Fitting a helical minibinder to bacterial chorismate mutase

The site on bacterial chorismate mutase posed a problem of mixed chemistry. Leucines, isoleucines and valines on neighbouring helices formed an oily surface, while aspartates, a glutamate and an arginine lay right beside it. A binder had to cover the hydrocarbon without leaving those charges stranded away from water or a partner.

The target sequence was: MKPVSVCASLAEVRANIDRIDRQIVELLAERIGYVKQAPRFKNSADEVRIEERIEEVVSNVVARARECGACPDLVERIYRELIDAHIDLETAEYAALHGGEPSGRKA

The starting minibinder, 71 residues long, was: QADDDDDDDDDEEIERLYRQVGRALARFLAAEANGDDGNLEELADNVIRLLRRFRRAIRRRARRRAGAADQ

Computed backbone of the complex, before any changes:
């Protein structure tokens, strides 16, 4: 983790926060981009949510939190909700890709 | 009719909420880096609350798309 620079002004603090905000949003958007690709490699909706994979991701981010001196319990709470949010998105993408139209249209 | 309006509204809400998640996460990470432990739990709770709103918005859009097809 990069050390935080000592700022000389409120304007400098805000500029750094704005930079971090942009970087986080960009990384989240990138993550979603890959999540949206996953359904084309899956053969059933059940493959969208894999508990073993969820626990692997959580374990990795908790390990990184400990290495960086972050709070692992809070990081885990956030990442479990983020993973669930991305799974909800992927579920919708799977349905769209594999003919999961609203039931009225299938009739 | 304004079927585009409903989809655009849902898509805009979802996109707006995800940007809010990103900003909330940035505030949490900044507080963590500064050692501001007194605020961390509240900031984490805010991220989680926004993620839950994002999830509800996705599910709501899916229900609306299913309901429109039934009509």
């Amino acid at each position: 983790m990069k050390p935080v620079s000592v700022c000389a002004s409120l304007a400098e603090v805000r500029a750094n926060i704005d930079r971090i905000d942009r970087q986080i949003v960009e990384l989240l958007a990138e993550r979603i981009g890959y999540v949206k690709q996953a359904p084309r490699f899956k053969n059933s909706a059940d493959e969208v949510r894999i508990e073993e994979r969820i626990e692997e991701v959580v374990s990795n981010v908790v390990a990184r939190a400990r290495e960086c001196g972050a709070c692992p319990d809070l990081v885990e709470r956030i990442y479990r909700e983020l993973i669930d949010a991305h799974i909800d998105l992927e579920t919708a993408e799977y349905a769209a890709l594999h003919g999961g139209e609203p039931s009225g249209r299938k009739a | 009719q304004a079927d585009d309006d409903d989809d655009d509204d849902d898509d805009e809400e979802i996109e707006r909420l995800y940007r809010q998640v990103g900003r909330a996460l940035a505030r949490f990470l900044a507080a963590e880096a500064n050692g501001d432990d007194g605020n961390l739990e509240e900031l984490a709770d805010n991220v989680i609350r926004l993620l839950r709103r994002f999830r509800r918005a996705i599910r709501r859009r899916a229900r609306r798309r299913a309901g429109a097809a039934d009509q």

Every structure and outcome here was predicted by computation, and none was measured in an experiment.

The binder met the target with two helices. On the first, Tyr18, Leu25, Phe28 and Leu29 lay against nonpolar side chains. On the second, Ala44, Val47 and Ile48 gathered around target Ile78, while Arg52, Arg55 and Arg59 faced the target's acidic row of Glu81, Asp84 and Asp88. All replacements were in the binder, and each variant was built on the current lead and compared with it.

The first variant changed tyrosine 18 to glutamine and arginine 55 to isoleucine. The tyrosine had touched target Leu28 and Ile32, with hydrogen bonds to the Leu28 backbone and His86, and the arginine had formed salt bridges along the acidic row. The variant ranked lower than the start. It could not be placed reliably on the target, though the loss of positive charge beside those acids was a plausible cause.

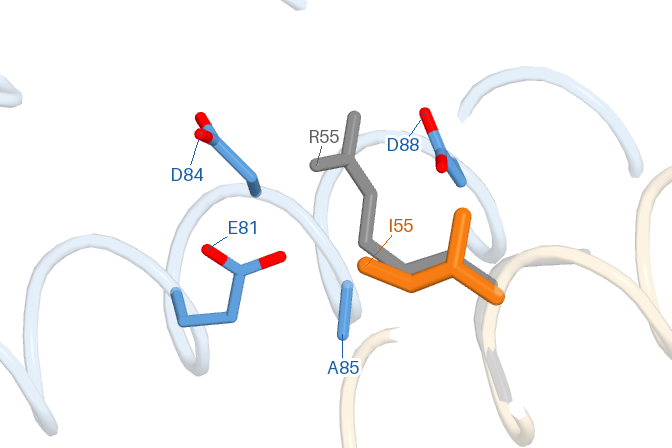
Arginine 55 to isoleucine is overlaid on the earlier pose near Glu81, Asp84 and Asp88, with the old side chain gray, the new one orange and target residues blue. These views use one predicted model apiece and draw its polar contacts as dashes; some don't hold up in repeat predictions, and the text doesn't count them.

The second variant took tyrosine 18 to threonine, along with arginine 23 to glutamine at a position with no stable contact. It scored above the start and became the current lead. Binder Thr18 only grazed target Ile32, and Gln23 grazed target Val25. These sparse contacts did not explain the gain, but the tyrosine's hydrogen bonds were evidently dispensable.

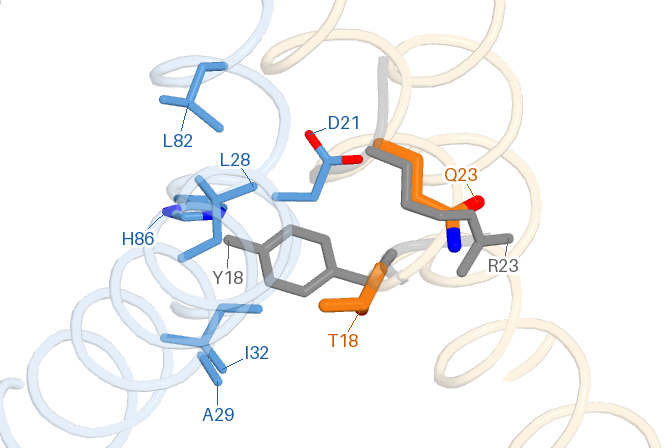
Tyrosine 18 to threonine and arginine 23 to glutamine appear with target Asp21, Leu28, Ile32 and His86.

Next came isoleucine 48 to leucine, phenylalanine 54 to leucine and arginine 61 to lysine. The isoleucine had rested on target Arg77, Ile78 and Glu81, the phenylalanine on target Ala85, and the arginine had brushed target Leu89 and Glu93. Predicted affinity was far lower, and no dependable complex emerged. Each replacement preserved chemical class, which suggested that shape mattered at one or more of these positions.

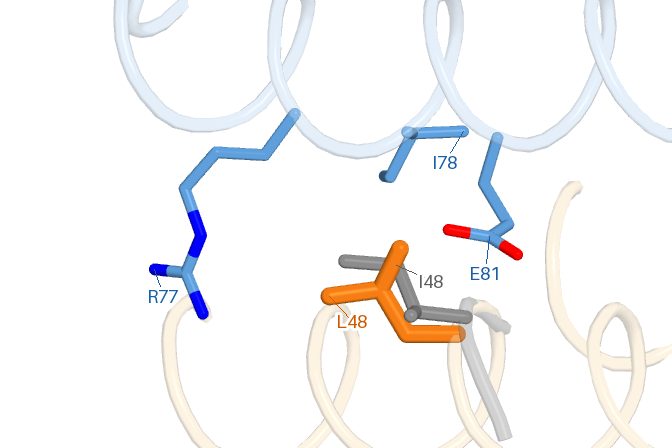
Isoleucine 48 to leucine is superimposed on the earlier pose beside target Arg77, Ile78 and Glu81.

The fourth variant paired phenylalanine 28 to asparagine with arginine 55 to lysine. The ring had covered target Leu74, Val75 and Ile78, and the arginine had paired with target Glu81 and Asp88. This design ranked far lower, with its position unresolved. A small polar amide probably made a poor cover for the oily patch, although the lysine may also have contributed.

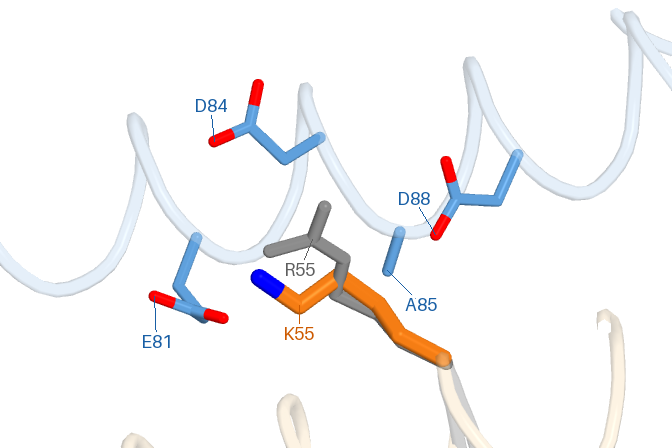
Arginine 55 to lysine is laid onto the earlier pose among target Glu81, Asp84, Ala85 and Asp88.

Arginine 55 to lysine was then combined with threonine 18 to tyrosine and glutamine 23 to arginine, replacing residues that had lightly touched target Ile32 and Val25. The result scored far below the current lead and had no trustworthy placement. It differed from the starting design only by the lysine, hinting that a compact amine could not substitute for arginine's broad guanidinium group, which can hydrogen-bond in several directions. Undoing the earlier gain probably cost something too.

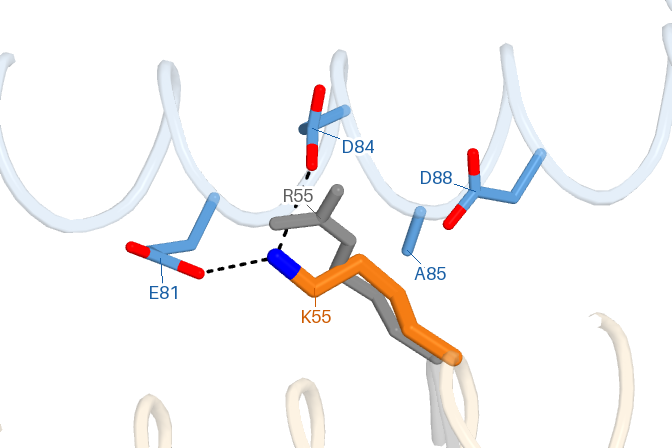
Arginine 55 to lysine is shown with target Glu81, Asp84, Ala85 and Asp88.

The sixth variant carried glutamate 41 to serine, aspartate 45 to leucine and isoleucine 48 to methionine. Both acids had formed salt bridges with target Arg77, which the isoleucine also touched. It ranked much lower. The bound arrangement was uncertain, but depriving Arg77 of its partners and putting a more flexible chain over target Ile78 were both possible costs.

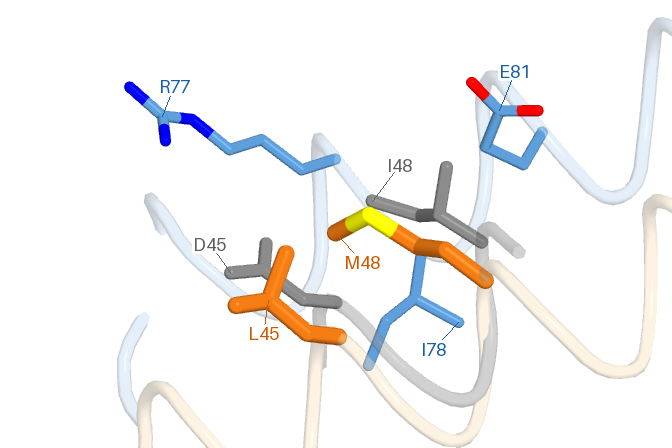
Isoleucine 48 to methionine and aspartate 45 to leucine appear beside target Arg77, Ile78 and Glu81.

On the first helix, alanine 26 to tryptophan came with glutamate 32 to methionine. The alanine had just reached target Asp21 and Ile24, while the glutamate had leaned on target Ala70 and hydrogen-bonded to the Cys71 backbone. Predicted affinity fell far lower, with no clear binding geometry. The bulky indole may have lacked room where a methyl group had been.

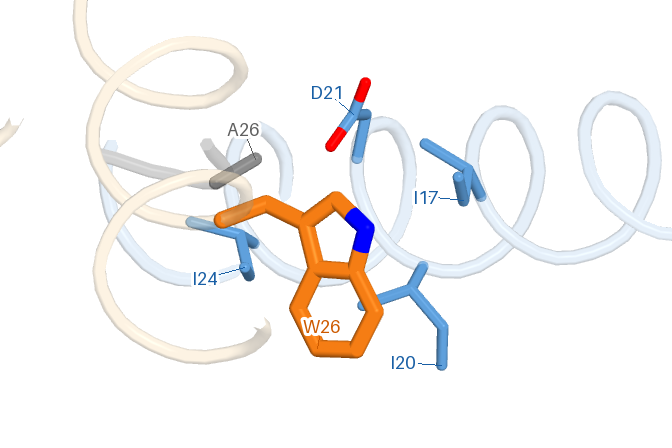
Alanine 26 to tryptophan is drawn with target Ile17, Ile20, Asp21 and Ile24.

The eighth variant changed glycine 22 to isoleucine, isoleucine 48 to tyrosine and arginine 55 to tyrosine. The glycine had skimmed target Ile24, Val25 and Leu28, and the others had held their places at target Ile78 and the acidic row. It scored far below the current lead and found no convincing placement. Crowding between the helices, lost charge or both could have been responsible.

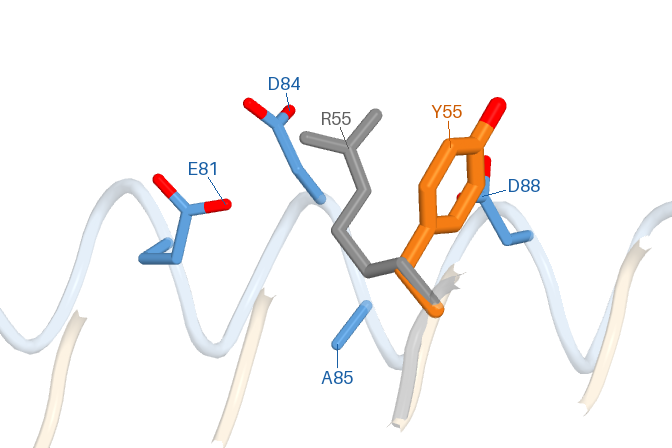
Arginine 55 to tyrosine is overlaid on the earlier pose near target Glu81, Asp84 and Asp88.

Another variant combined arginine 19 to isoleucine, leucine 25 to glutamine and alanine 26 to phenylalanine. The leucine had sat against target Ile24, with the arginine glancing off target Val25 and the alanine off target Asp21 and Ile24. The ranking was far lower. Without a reliable structure, the likely suspects were a polar group in a nonpolar contact and another large ring at position 26.

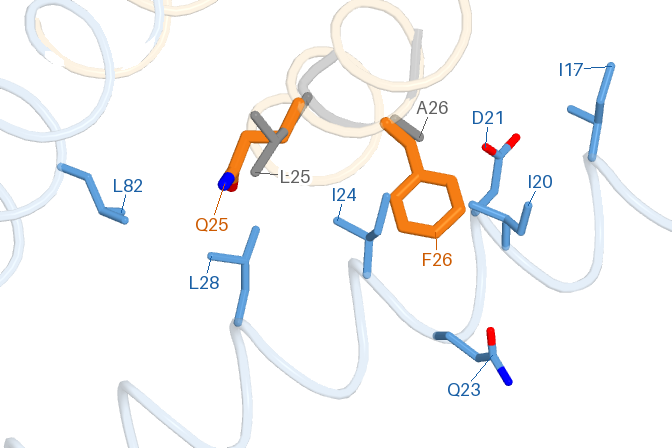
Alanine 26 to phenylalanine and leucine 25 to glutamine are laid onto the earlier pose near target Ile20, Asp21, Ile24 and Leu28.

The tenth variant changed glutamate 32 to valine and leucine 40 to alanine. The glutamate had met the target loop at Ala70 and Cys71, and the leucine had made faint contact with target Leu74. Predicted affinity was higher, and both replacements were kept. Binder Val32 nestled against the same loop residues without the hydrogen bond, and Ala40 still brushed target Leu74. Elsewhere, binder Leu25 gained packing against target Leu28 and Ile78, and binder Glu41 against target Leu74. The smaller side chains may have let the helices settle closer to the oily surface.

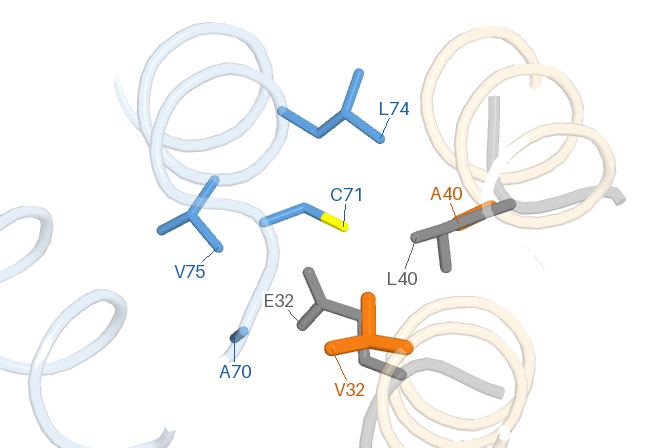
Glutamate 32 to valine and leucine 40 to alanine appear with target Ala70, Cys71, Leu74 and Val75.

Threonine 18 to arginine and isoleucine 48 to lysine followed. The threonine by now rested on target Ile32, and the isoleucine still spanned target Arg77, Ile78 and Glu81. This pair ranked far lower, and its contacts could not be assigned with confidence. Both replacements brought charge to places that had packed against hydrocarbon, where shedding water was probably costly.

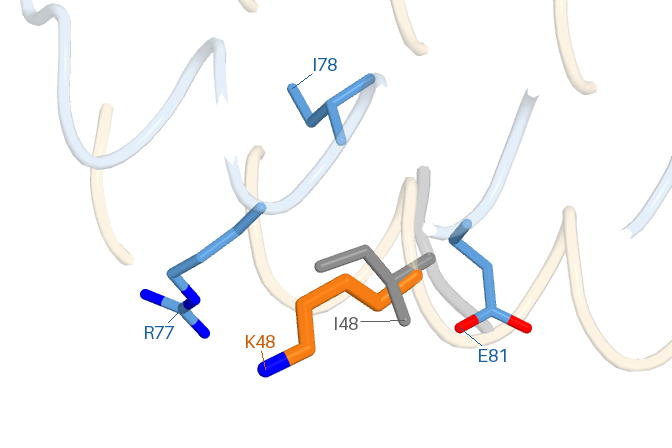
Isoleucine 48 to lysine is superimposed on the earlier pose beside target Arg77, Ile78 and Glu81.

The twelfth variant carried alanine 30 to histidine, glycine 38 to alanine and isoleucine 58 to valine. Only the isoleucine had made steady contact, with target Asp88 and Leu89. The variant scored above the current lead and took its place. Binder Val58 kept those contacts, and His30 reached target Ile17 and hydrogen-bonded to target Asp21, although binder Leu25 lost target Leu28. Binder Ala38 had no lasting partner but may have steadied its helix. The credit could not be divided among the three.

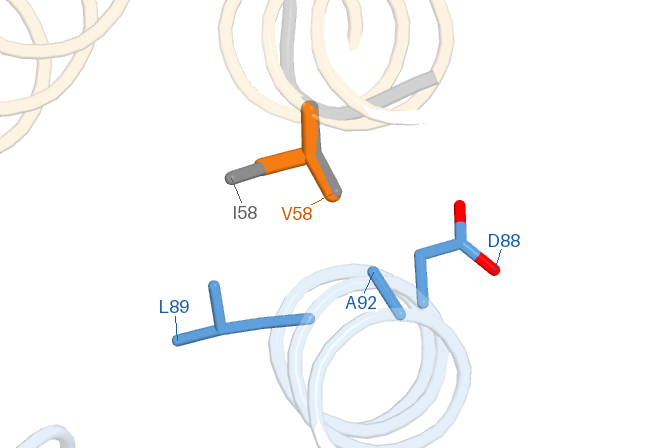
Isoleucine 58 to valine is shown with target Asp88, Leu89 and Ala92.

Then came glutamate 12 to arginine, arginine 19 to methionine and alanine 33 to glycine. Of the old residues, only the arginine had a steady partner, target Val25. This variant ranked higher, and all three replacements were carried forward. Binder Met19 lay on the same valine, while Arg12 and Gly33 made no consistent contact. An uncharged chain plausibly suited the valine better, though indirect effects of the other replacements remained possible.

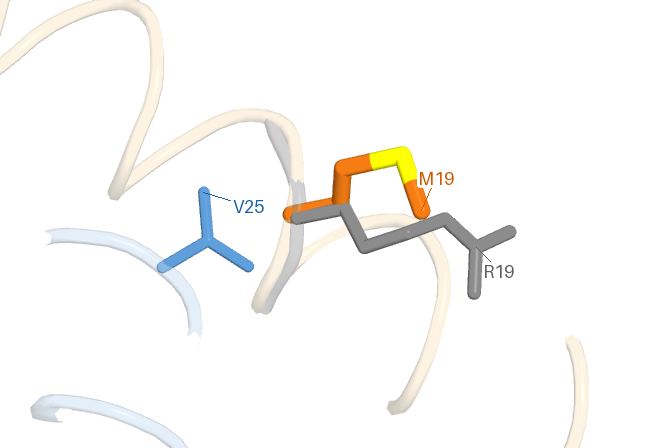
Arginine 19 to methionine is drawn beside target Val25.

The fourteenth variant changed glutamate 41 to glutamine, alanine 44 to glycine and arginine 55 to methionine. The glutamate had touched target Leu74, the alanine target Leu74 and Ile78, and the arginine had bridged the acidic row. Predicted affinity was much lower, and the complex was poorly defined. Methionine could form no salt bridges, and glycine removed a packing methyl group, so either might have hurt.

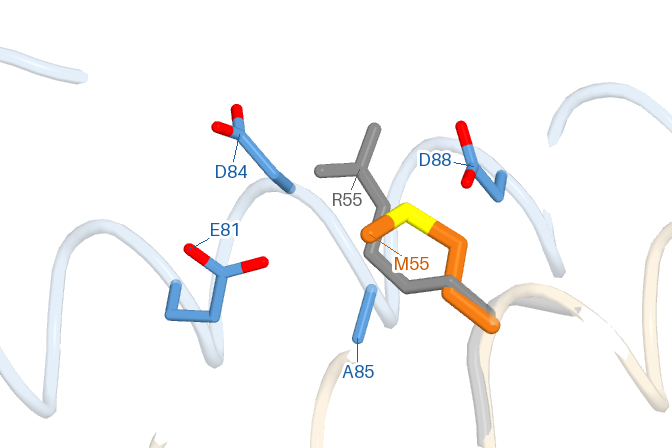
Arginine 55 to methionine is overlaid on the earlier pose among target Glu81, Asp84 and Asp88.

Methionine 19 to arginine was next tried with valine 32 to methionine. The old residues had lain against target Val25 and the target's Ala70 and Cys71, respectively. The variant scored below the current lead. The new side chains kept the same partners, so contacts alone gave no explanation. Restored charge beside the valine, or a longer and more mobile chain at the loop, may have been less favorable.

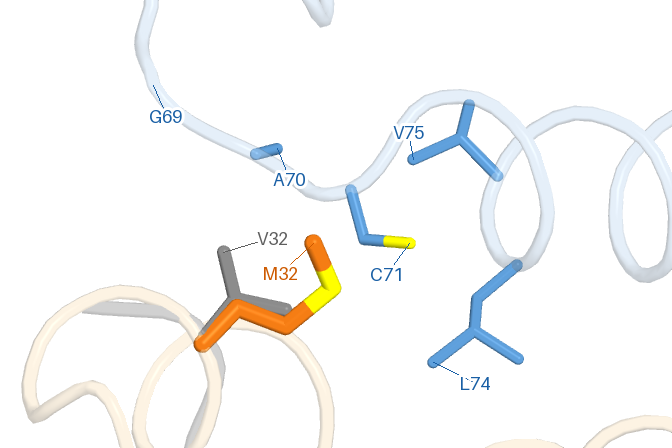
Valine 32 to methionine appears with target Gly69, Ala70, Cys71, Leu74 and Val75.

The sixteenth variant took alanine 26 to isoleucine and leucine 29 to phenylalanine. The alanine had pressed against target Asp21, and the leucine had grazed target Ile24. It ranked far lower. Binder Ile26 touched target Ile20, Asp21 and Ile24, and Phe29 reached target Val75. Binder Val21 and Leu25 gained target Leu28, but Leu25 lost target Ile24. The added bulk apparently shifted the packing, consistent with the other enlargements at position 26, and new contacts did not amount to a better fit.

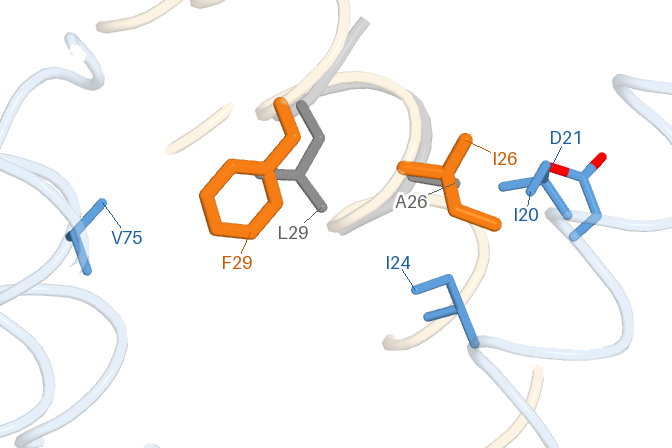
Alanine 26 to isoleucine and leucine 29 to phenylalanine are shown with target Ile20, Asp21, Ile24 and Val75.

The seventeenth variant changed glycine 33 to alanine, alanine 38 to glycine and valine 58 to isoleucine. Only the valine had held steady contacts, with target Asp88 and Leu89. Predicted affinity came out lower. Binder Ile58 touched the same residues, leaving the cause unclear, although side-chain fit or helix stability could have played a part.

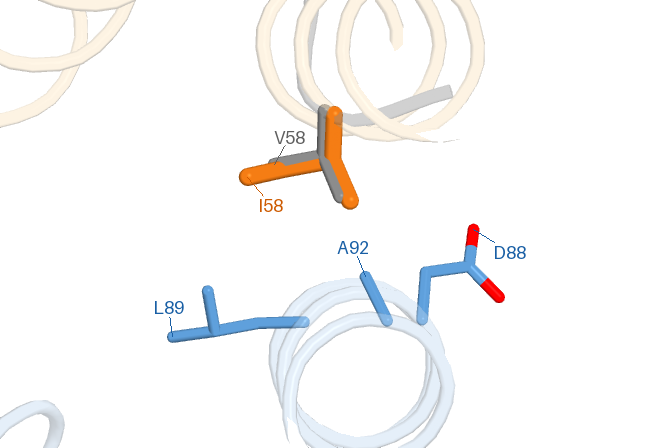
Valine 58 to isoleucine is drawn with target Asp88, Leu89 and Ala92.

Leucine 25 to isoleucine was then paired with arginine 55 to aspartate. The leucine had linked target Ile24 and Ile78, and the arginine had engaged the acidic row. The pair scored far below the current lead. Binder Ile25 retained only target Ile24. Binder Asp55 lay against target Ala85 and Asp88, bringing negative charges together, and binder Val58 lost its contact with Asp88. Repulsion in place of salt bridges was a likely cause, perhaps compounded by the reduced packing.

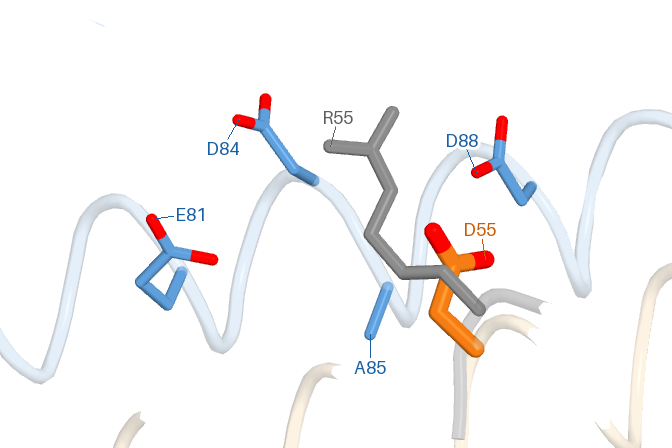
Arginine 55 to aspartate appears among target Glu81, Asp84, Ala85 and Asp88.

The nineteenth variant combined arginine 55 to aspartate with arginine 52 to lysine, where the old side chain had both packed against target Glu81 and formed a salt bridge with it. It too ranked far lower. Binder Lys52 scarcely reached that glutamate, and Asp55 again sat near the like charge of target Asp88. A new contact between binder Val21 and target Leu28 apparently could not offset the lost charge pairing.

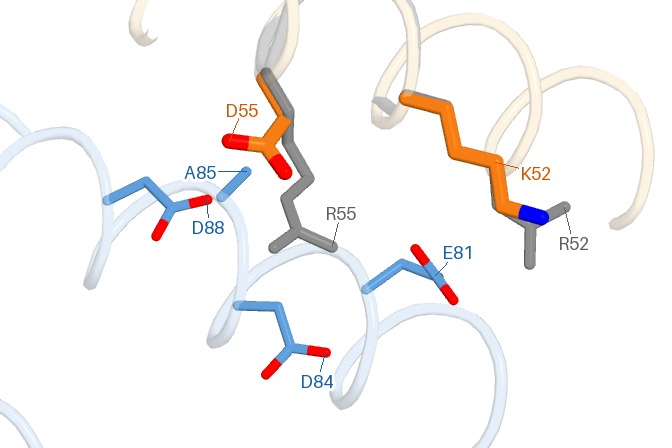
Arginine 55 to aspartate and arginine 52 to lysine are shown with target Glu81, Asp84, Ala85 and Asp88.

The best design overall was the thirteenth variant, which ranked far higher than the start and had a confidently predicted interface. It differed from the start by Arg12, Thr18, Met19, Gln23, His30, Val32, Gly33, Ala38, Ala40 and Val58.

Its sequence was: QADDDDDDDDDREIERLTMQVGQALARFLHAVGNGDDANAEELADNVIRLLRRFRRAVRRRARRRAGAADQ

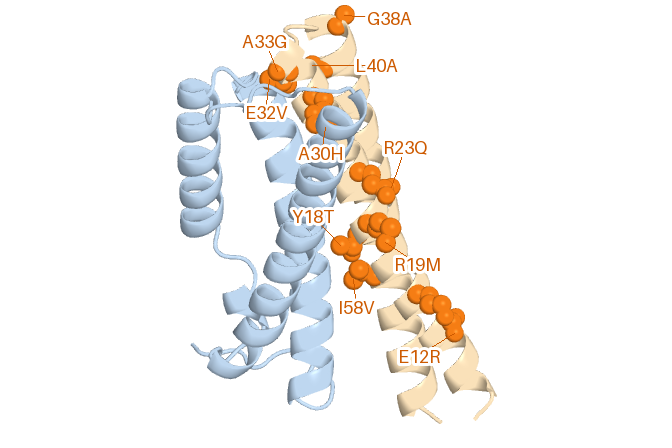
The whole final complex is shown with the target pale blue, the binder pale orange and the side chains that differ from the start as orange spheres.

Taken together, the predictions favored a closely fitted nonpolar core. Binder Leu25, Phe28, Ala44, Val47 and Ile48 surrounded target Ile78, and binder Leu51 and Phe54 extended the cover toward target Leu82 and Ala85. Around that core, they favored designs with modest, uncharged side chains: Thr18 at target Ile32, Met19 at target Val25, Val32 at the target loop and Val58 at target Leu89. The target's charges were met by opposite ones, with binder Asp45 at Arg77 and binder Arg52, Arg55 and Arg59 along the acidic row.

Because replacements always came in groups, the preference at any single position remained an inference. Still, every variant that replaced binder Arg55, even with lysine, ranked lower, as did every one that altered Ile48 or enlarged Ala26. The predictions therefore favored keeping arginine at 55, isoleucine at 48 and a small residue at 26, while avoiding polar groups in the core and negative charge opposite the target's acids.